# Designing an antibody against a cysteine-bearing patch of MKP1

A cysteine on a strand, with a histidine nearby and polar helices and loops around it, marks our site on MKP1, a protein-tyrosine-phosphatase from Arabidopsis thaliana. The binder is an antibody Fv. Every interface here is a computer model, and every binding effect is predicted from those models rather than measured.

Target sequence: ECSKVADHIYVGGDAVAKDKSILKNNGITHILNCVGFICPEYFKSDFCYRSLWLQDSPSEDITSILYDVFDYFEDVREQSGRIFVHCCQGVSRSTSLVIAYLMWREGQSFDDAFQYVKSARGIADPNMGFACQLLQCQKRVHA

Starting design: VH: EVQLVESGGGLVQPGRSLRLSCTASGFTFSRAWMDWVRQAPGKGLEWVAEIRSKANSYATYYAESVKGRFTISRDDSKSIVYLQMNSLRTEDTALYYCARLFYGDFYMDVWGKGTTVTVSS VL: DIQMTQSPSSVSASVGDRVTITCRASQSVSSYLNWYQQKPGKAPKLLIYYASNLQSGVPSRFSGSGSGTDFTLTISSLQPEDFASYFCQQGYSTPLTFGGGTKVEME

Folding the sequences together gives this model.
Amino acid sequence: ECSKVADHIYVGGDAVAKDKSILKNNGITHILNCVGFICPEYFKSDFCYRSLWLQDSPSEDITSILYDVFDYFEDVREQSGRIFVHCCQGVSRSTSLVIAYLMWREGQSFDDAFQYVKSARGIADPNMGFACQLLQCQKRVHA
Amino acid sequence: EVQLVESGGGLVQPGRSLRLSCTASGFTFSRAWMDWVRQAPGKGLEWVAEIRSKANSYATYYAESVKGRFTISRDDSKSIVYLQMNSLRTEDTALYYCARLFYGDFYMDVWGKGTTVTVSS
Amino acid sequence: DIQMTQSPSSVSASVGDRVTITCRASQSVSSYLNWYQQKPGKAPKLLIYYASNLQSGVPSRFSGSGSGTDFTLTISSLQPEDFASYFCQQGYSTPLTFGGGTKVEME
Repeated sequence: ECSKVADHIYVGGDAVAKDKSILKNNGITHILNCVGFICPEYFKSDFCYRSLWLQDSPSEDITSILYDVFDYFEDVREQSGRIFVHCCQGVSRSTSLVIAYLMWREGQSFDDAFQYVKSARGIADPNMGFACQLLQCQKRVHA
Repeated sequence: EVQLVESGGGLVQPGRSLRLSCTASGFTFSRAWMDWVRQAPGKGLEWVAEIRSKANSYATYYAESVKGRFTISRDDSKSIVYLQMNSLRTEDTALYYCARLFYGDFYMDVWGKGTTVTVSS
Repeated sequence: DIQMTQSPSSVSASVGDRVTITCRASQSVSSYLNWYQQKPGKAPKLLIYYASNLQSGVPSRFSGSGSGTDFTLTISSLQPEDFASYFCQQGYSTPLTFGGGTKVEME
């Protein structure tokens, strides 16, 4: 399932990531692959890829990469592109990055951003470590 | 005004090398994807090569007919795209266009006037 | 590679005529089909992108239609400046490929 979670941001799992027609039909131009150690860049010549190496583990540190991810989301928006953000199932890793982006760009609390993403993608469920990290860095990303 | 200007074409013998340049102006070159397209005399258009932006690690792609012989590169500080053409063949004879590619729908919205490459003995 | 076949290869027409050019892809390209105009001695100029969207500054007498494998460019009332060659190009998959072209000539 490919879910539109913001104006230029779409979220899904590996099943969508490997289906070129779904990606093209949604106007996807850029892909953020959160699981580069598992999922390859399936259509390397047809989309602009960026890969990350995130584990779906409470101990995985996502806060250290957030501003690089925000810069990439903003670069895509400035170019009028559409970015597809994925992990294996589109539940924890990919949705956590989008929640963080909404906190930063829109000034939303973690709870509001999570509710917003979940309303667009009902299976969104950051692991407890990611949720804690985003709550703890909320003040910093709002600055 | 958005502009692409090619240079470096000429007459060369088979097996020799030539380097084409394309100077861009009027847009943010560092974010653009840039392509070369050629047109043999009296023939249609053939895509040759593409180089993407820094955000895409300057990824390059080539038509099978030129892979291993041609190298596309760019210098963002000078807003120039290059096409290094080695081991030239008579079938490489063409007018070579530089074009800006829109990555969304993969169309070329800006073209230069082209530079002619003639490969003959 | 996706082969693009254009027809006809040439057409003779008069000012005011309706001209239809077709383009067929060897496999589906969805709607990733673009049309270019090329006048003698000039570079190609984008007319239509994504099958049916008119590029800014292109007269409304030009229109595109189709999806999948079969596409059409139509000039509703040919003007003197429309005598040129026309090329389709698929943007679905690299390598990008062009049709062989259609020359529209004065009768």

HC and LC mark the antibody's heavy and light chains, each numbered sequentially. Every design is compared with the current lead, at first the starting antibody, which has no reliable placement on MKP1.

## The third loops and their neighbors

Do tyrosine in place of HC Asp105, tryptophan in place of HC Phe106 and aspartate in place of LC Asn53 strengthen, weaken or preserve binding?

Prediction: binding stays equally poor. Neither version docks convincingly, and the starting design remains the lead.

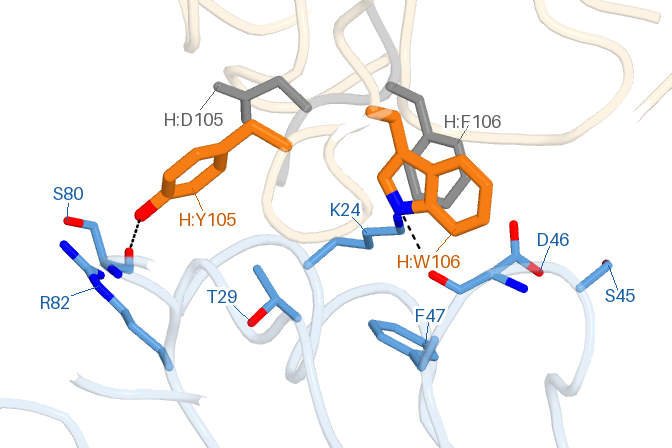
Tyrosine at HC 105 and tryptophan at HC 106, with old side chains gray, new ones orange, and target residues including Lys24 and Asp46 blue. Only one of the repeated predictions is pictured each time, with dashes for its possible hydrogen bonds; a bond that most other predictions lack is treated as absent in the text.

Should tyrosine in place of LC Leu96 go forward?

Prediction: there is no reason to keep it, as binding seems just as poor. The placement remains uncertain.

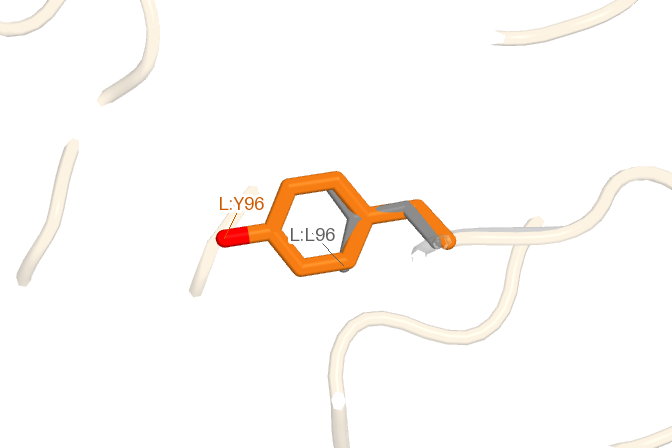
Tyrosine in place of LC Leu96, with the old binder overlaid on the new pose.

Do serine in place of HC Lys54, lysine in place of HC Ala55, serine in place of HC Gly104 and tryptophan in place of HC Phe106 set the design back?

Prediction: no, they improve it, and this becomes the lead. Docking is still unsettled, so contacts cannot explain the gain.

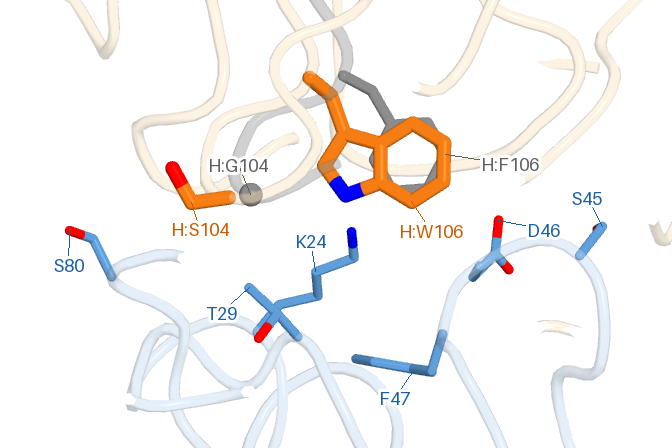
Serine at HC 104 and tryptophan at HC 106, with target residues including Thr29 and Asp46.

With asparagine in place of HC Lys55 and histidine in place of LC Tyr32, does the antibody bind more tightly or more loosely?

Prediction: more loosely, so both are dropped. Neither model is reliable enough to say why.

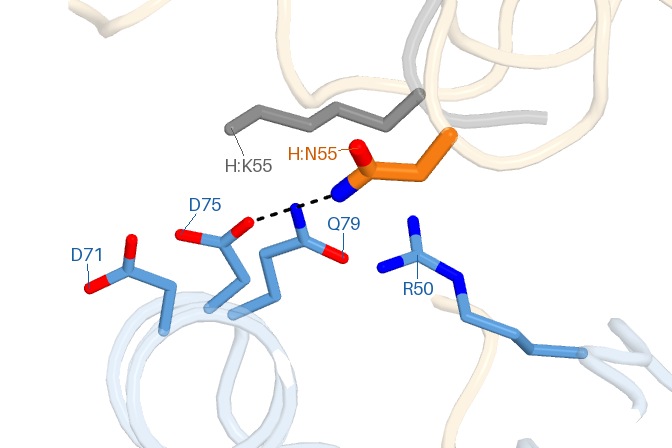
Asparagine in place of HC Lys55, with target Arg50, Asp71, Asp75 and Gln79.

## The heavy chain's second and third loops

Does the design gain or lose affinity with aspartate in place of HC Glu64 and histidine in place of HC Ser104?

Prediction: it gains affinity and takes the lead. A credible pose now appears, with HC His104 resting against target Thr29 and Ser80 and hydrogen-bonding to the backbone of target Gln79. Histidine offers both a flat ring and polar nitrogens, a plausible match for this patch. HC Asp64, in the framework, makes no lasting contact, though its contribution is not separated.

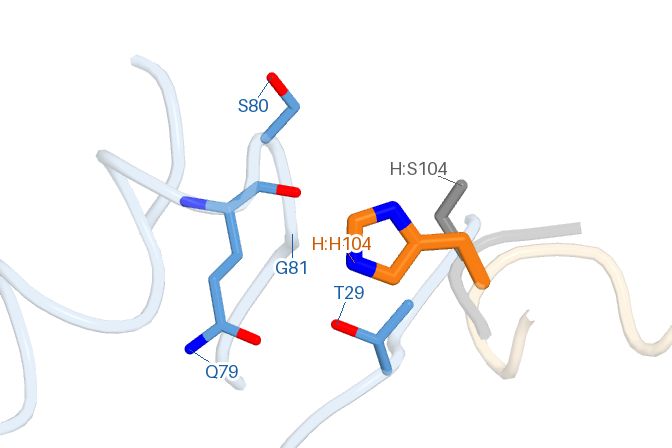
Histidine in place of HC Ser104, with target Thr29, Gln79, Ser80 and Gly81.

What happens to binding with aspartate in place of HC Asn56, glutamate in place of HC Asp64 and glycine in place of HC His104?

Prediction: it weakens, and the lead stands. HC Asp56 sits more firmly against target Cys48, but glycine only grazes target Thr29 and loses the histidine's other contacts, probably the greater cost. Contacts around target Ser45 also shift.

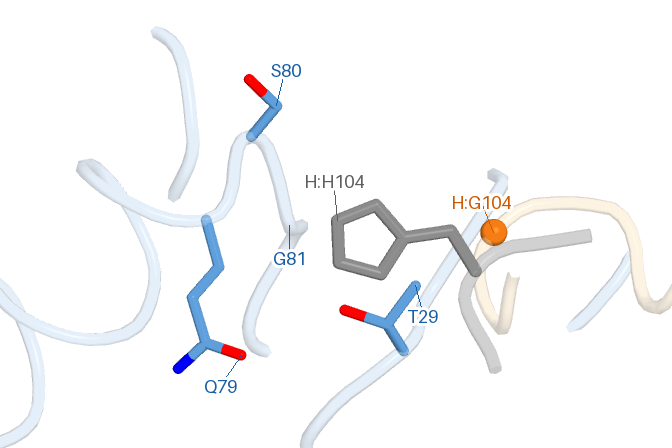
Glycine in place of HC His104, with target Thr29, Gln79, Ser80 and Gly81.

Should glutamate in place of HC Asp64, glycine in place of HC His104 and glutamate in place of HC Asp105 advance?

Prediction: no, they seem to undermine binding. The pose becomes uncertain, again suggesting that HC 104 needs a side chain to hold its patch.

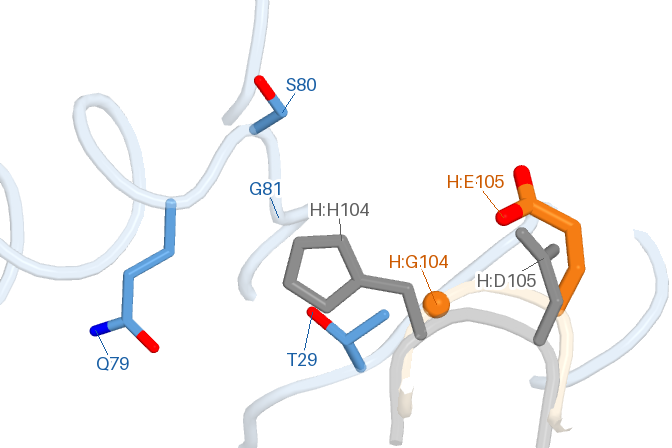
Glycine at HC 104 and glutamate at HC 105, with target residues including Thr29 and Ser80.

Do asparagine in place of HC Arg52 and leucine in place of HC Tyr103 undermine what the current lead does well?

Prediction: yes, severely, and neither is kept. In the lead, HC Arg52 reaches the backbone of target Ser45, while HC Tyr103 lies against target His30 and hydrogen-bonds to target Gln79. Asparagine is shorter and leucine has no hydroxyl; either change could explain why the antibody no longer docks reliably.

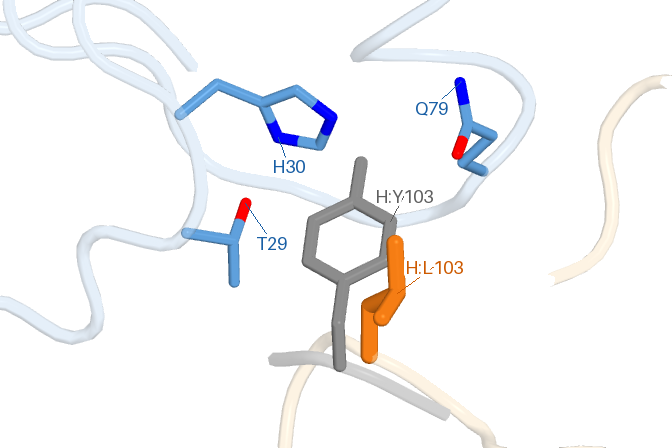
Leucine in place of HC Tyr103, with target Thr29, His30 and Gln79 and the old binder overlaid on the new pose.

Is binding tighter or looser with lysine in place of HC Arg52 and leucine in place of both HC His104 and HC Trp106?

Prediction: much looser, so the lead holds. No dependable pose survives. Lysine keeps arginine's charge but lacks its broad hydrogen-bonding group, and the leucines remove both the histidine and the indole that rests on target Asp46. Any of these could contribute.

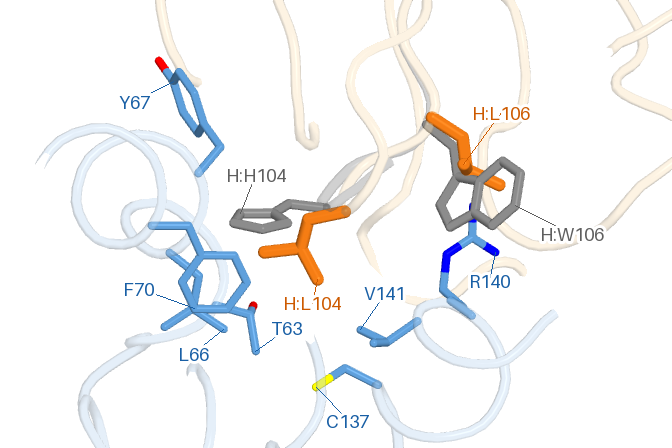
Leucines at HC 104 and 106, with target residues including Tyr67 and Phe70 and the old binder overlaid on the new pose.

Is affinity gained or lost with asparagine in place of HC His104 and glutamate in place of each of HC Asn56, HC Asp64 and HC Asp105?

Prediction: a slight gain, enough to take the lead. HC Asn104 stays against target Thr29 and hydrogen-bonds to the backbone of target Gln79 and Ser80, so an amide apparently can stand in for the ring. The longer HC Glu56 settles against target Cys48, which its predecessor only brushes. The other new glutamates make no consistent contact.

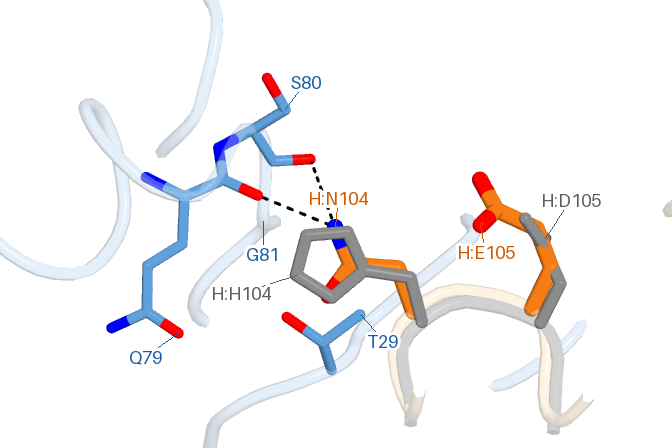
Asparagine at HC 104 and glutamate at HC 105, with target Thr29, Gln79, Ser80 and Gly81.

Does tyrosine in place of HC Leu101 strengthen, weaken or preserve binding?

Prediction: it weakens binding and is dropped. Neither side chain holds on to MKP1, so the effect looks indirect. HC Trp106 moves from target Asp46 to Lys24 and Thr29, LC Tyr92 leaves target Lys20, and the LC Gly91 backbone gains a hydrogen bond to target Lys24. The bulkier ring may be displacing its neighbors.

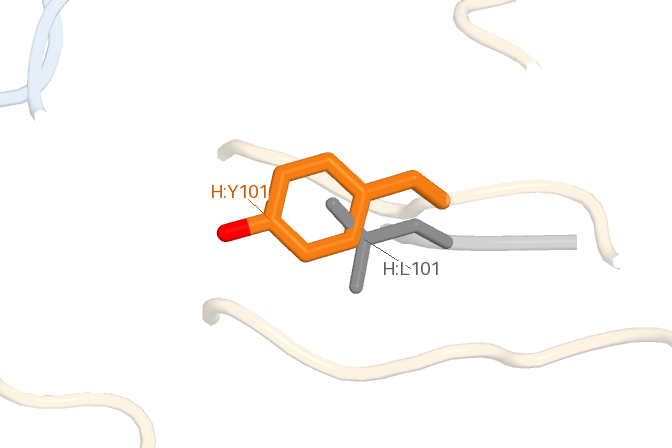
Tyrosine in place of HC Leu101, with no target residue close enough to show.

Should aspartate in place of HC Glu56 and tyrosine in place of HC Phe102 go into affinity maturation?

Prediction: optional, as binding seems about the same; the lead stays. Either acid leans on target Cys48, and the new tyrosine merely skims target Gln79.

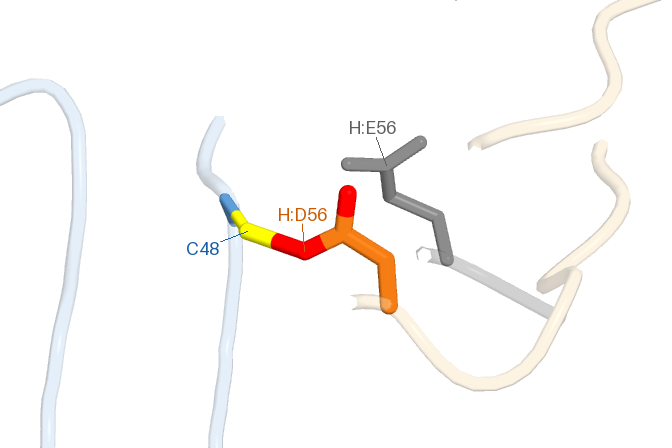
Aspartate in place of HC Glu56, with target Cys48.

## The heavy-chain loops and adjoining framework

Do asparagine in place of HC Ser53 and tyrosine in place of HC Ala59 undermine the current lead?

Prediction: no, they build on it, and both carry forward. Where alanine has no stable contact, HC Tyr59 lies against target Lys44 and hydrogen-bonds to it. A ring suits lysine's hydrocarbon stem and a hydroxyl suits its polar groups, which may outweigh HC Arg52's lost packing on target Ser45. HC Asn53 has no regular target partner, but neither mutation is tested alone.

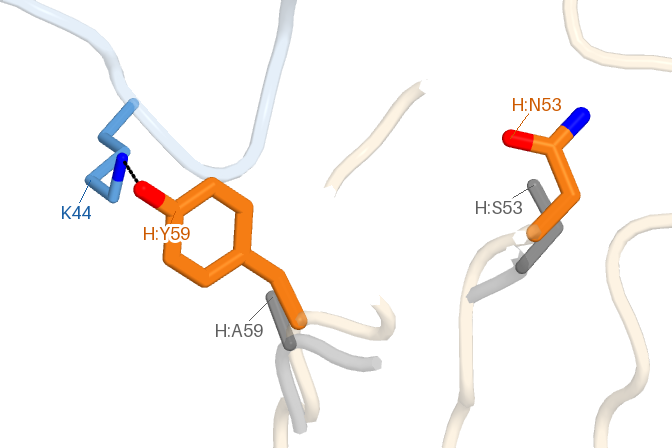
Tyrosine at HC 59 and asparagine at HC 53, with target Lys44.

Do glycine in place of HC Arg31, serine in place of HC Ala32 and tyrosine in place of HC Glu105 tighten or loosen binding?

Prediction: they loosen it greatly and are discarded. HC Arg31's light touch on target Gln79 disappears, HC Arg52 loses a hydrogen bond to the backbone of target Lys44, and HC Tyr103 trades packing on target Cys48 for Gln79. None of the new residues engages MKP1 steadily, suggesting largely indirect damage.

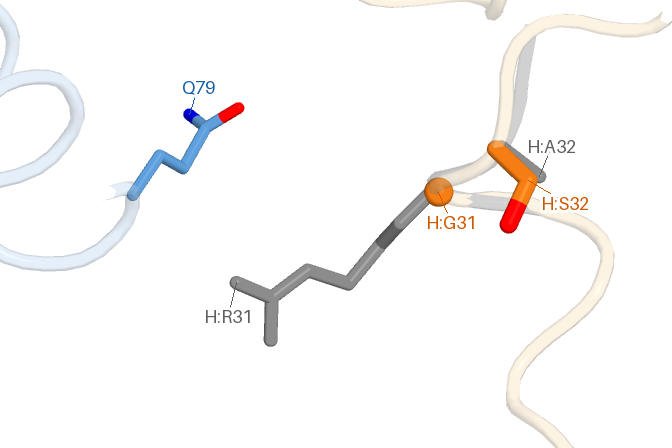
Glycine at HC 31 and serine at HC 32, with target Gln79.

Does affinity rise or fall with tyrosine in place of HC Arg31, serine in place of HC Ala32 and alanine in place of HC Tyr59?

Prediction: it falls sharply, leaving the lead unchanged. Alanine gives up the hold on target Lys44, and HC 31 again loses touch with target Gln79. Since the previous design also alters HC 31 and 32, the alanine may be only part of the cause.

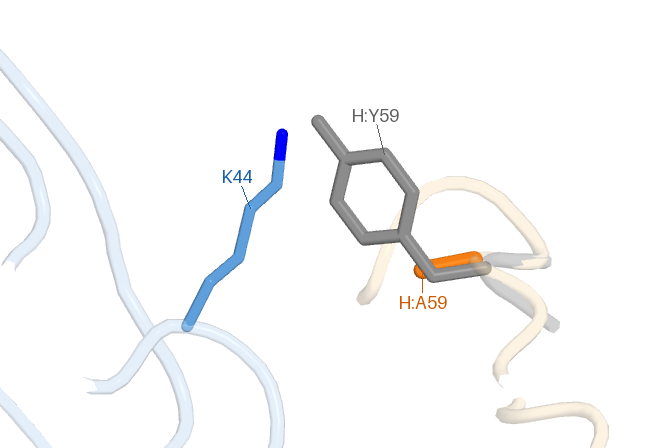
Alanine in place of HC Tyr59, with target Lys44.

How does binding respond to tryptophan in place of HC Tyr61, histidine in place of HC Asn104 and aspartate in place of LC Ser28?

Prediction: it strengthens, giving a new lead. Framework residue HC Trp61 gives up tyrosine's hydrogen bond to the backbone of target Lys44, but covers that residue as well as target Ser45. HC His104 likewise exchanges a hydrogen bond for packing at target Ser80. LC Asp28 makes no lasting contact, and the LC Tyr92 backbone loses its bond to target Lys24. Broader packing may more than repay these losses.

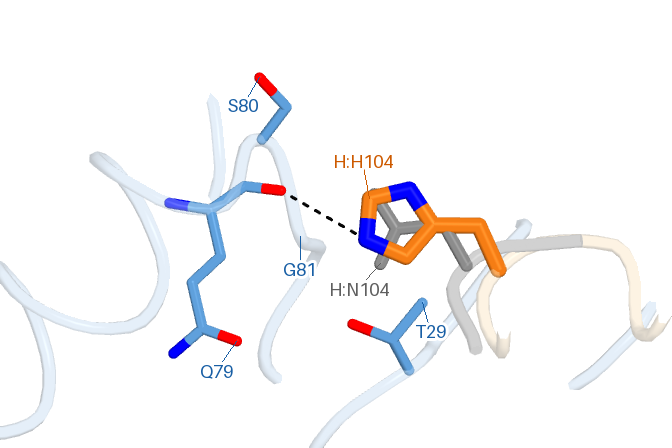
Histidine in place of HC Asn104, with target Thr29, Gln79, Ser80 and Gly81.

Should serine in place of HC Tyr103 go forward?

Prediction: no, it seems to undermine binding. Tyrosine spans target Thr29, His30 and Cys48 and hydrogen-bonds to target Gln79; serine keeps none of this. New packing by HC Lys55 on target Asp75, and by HC His104 on target Gln79 and Gly81, apparently cannot compensate.

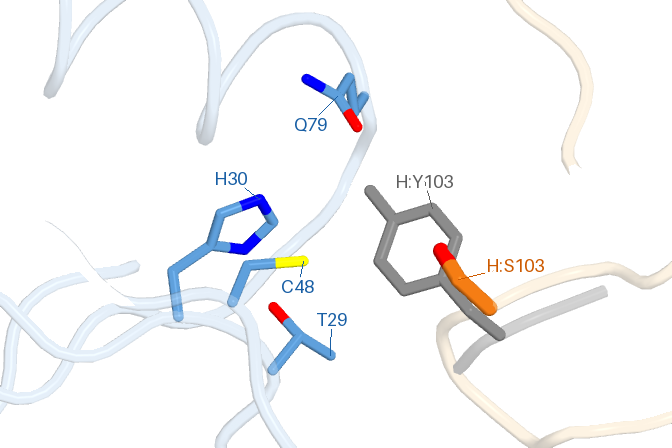
Serine in place of HC Tyr103, with target Thr29, His30, Cys48 and Gln79.

## The whole interface

The best design is the one that brings in HC Trp61, HC His104 and LC Asp28 together. Its interface is confidently modelled, and its predicted binding is far better than at the start.

Final design: VH: EVQLVESGGGLVQPGRSLRLSCTASGFTFSRAWMDWVRQAPGKGLEWVAEIRNSKESYYTWYAESVKGRFTISRDDSKSIVYLQMNSLRTEDTALYYCARLFYHEWYMDVWGKGTTVTVSS VL: DIQMTQSPSSVSASVGDRVTITCRASQDVSSYLNWYQQKPGKAPKLLIYYASNLQSGVPSRFSGSGSGTDFTLTISSLQPEDFASYFCQQGYSTPLTFGGGTKVEME

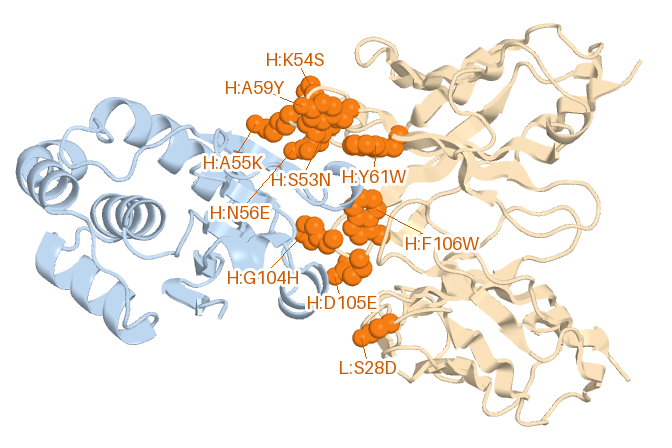
The final complex, with MKP1 pale blue, the antibody pale orange and side chains that differ from the start as orange spheres.

The predictions favor aromatic side chains with polar groups. The clearest case is tyrosine at HC 103, over target Thr29, His30 and Cys48. Combined mutations also support histidine or asparagine at HC 104, bonding to the backbone around target Gln79, and tyrosine at HC 59 with tryptophan at HC 61 against target Lys44.

Around these, the favored model has HC Arg52 bonding to the backbone of target Lys44, Ser45 and Phe47, HC Lys55 forming a salt bridge with target Asp75, and HC Trp106 resting on target Asp46. HC Trp33 and an acid at HC 56 meet target Cys48. LC Ser30, Tyr32, Tyr92 and Ser93 line the target helix bearing Lys20, Lys24 and Asn25, while LC Thr94 bonds to target Ser45 and Asp46. None of these supporting positions is tested alone.

The predictions argue against serine at HC 103 and tyrosine at HC 101. Less directly, they discourage glycine or leucine at HC 104, alanine at HC 59, replacing HC Arg52, and changing HC Arg31 and Ala32 together.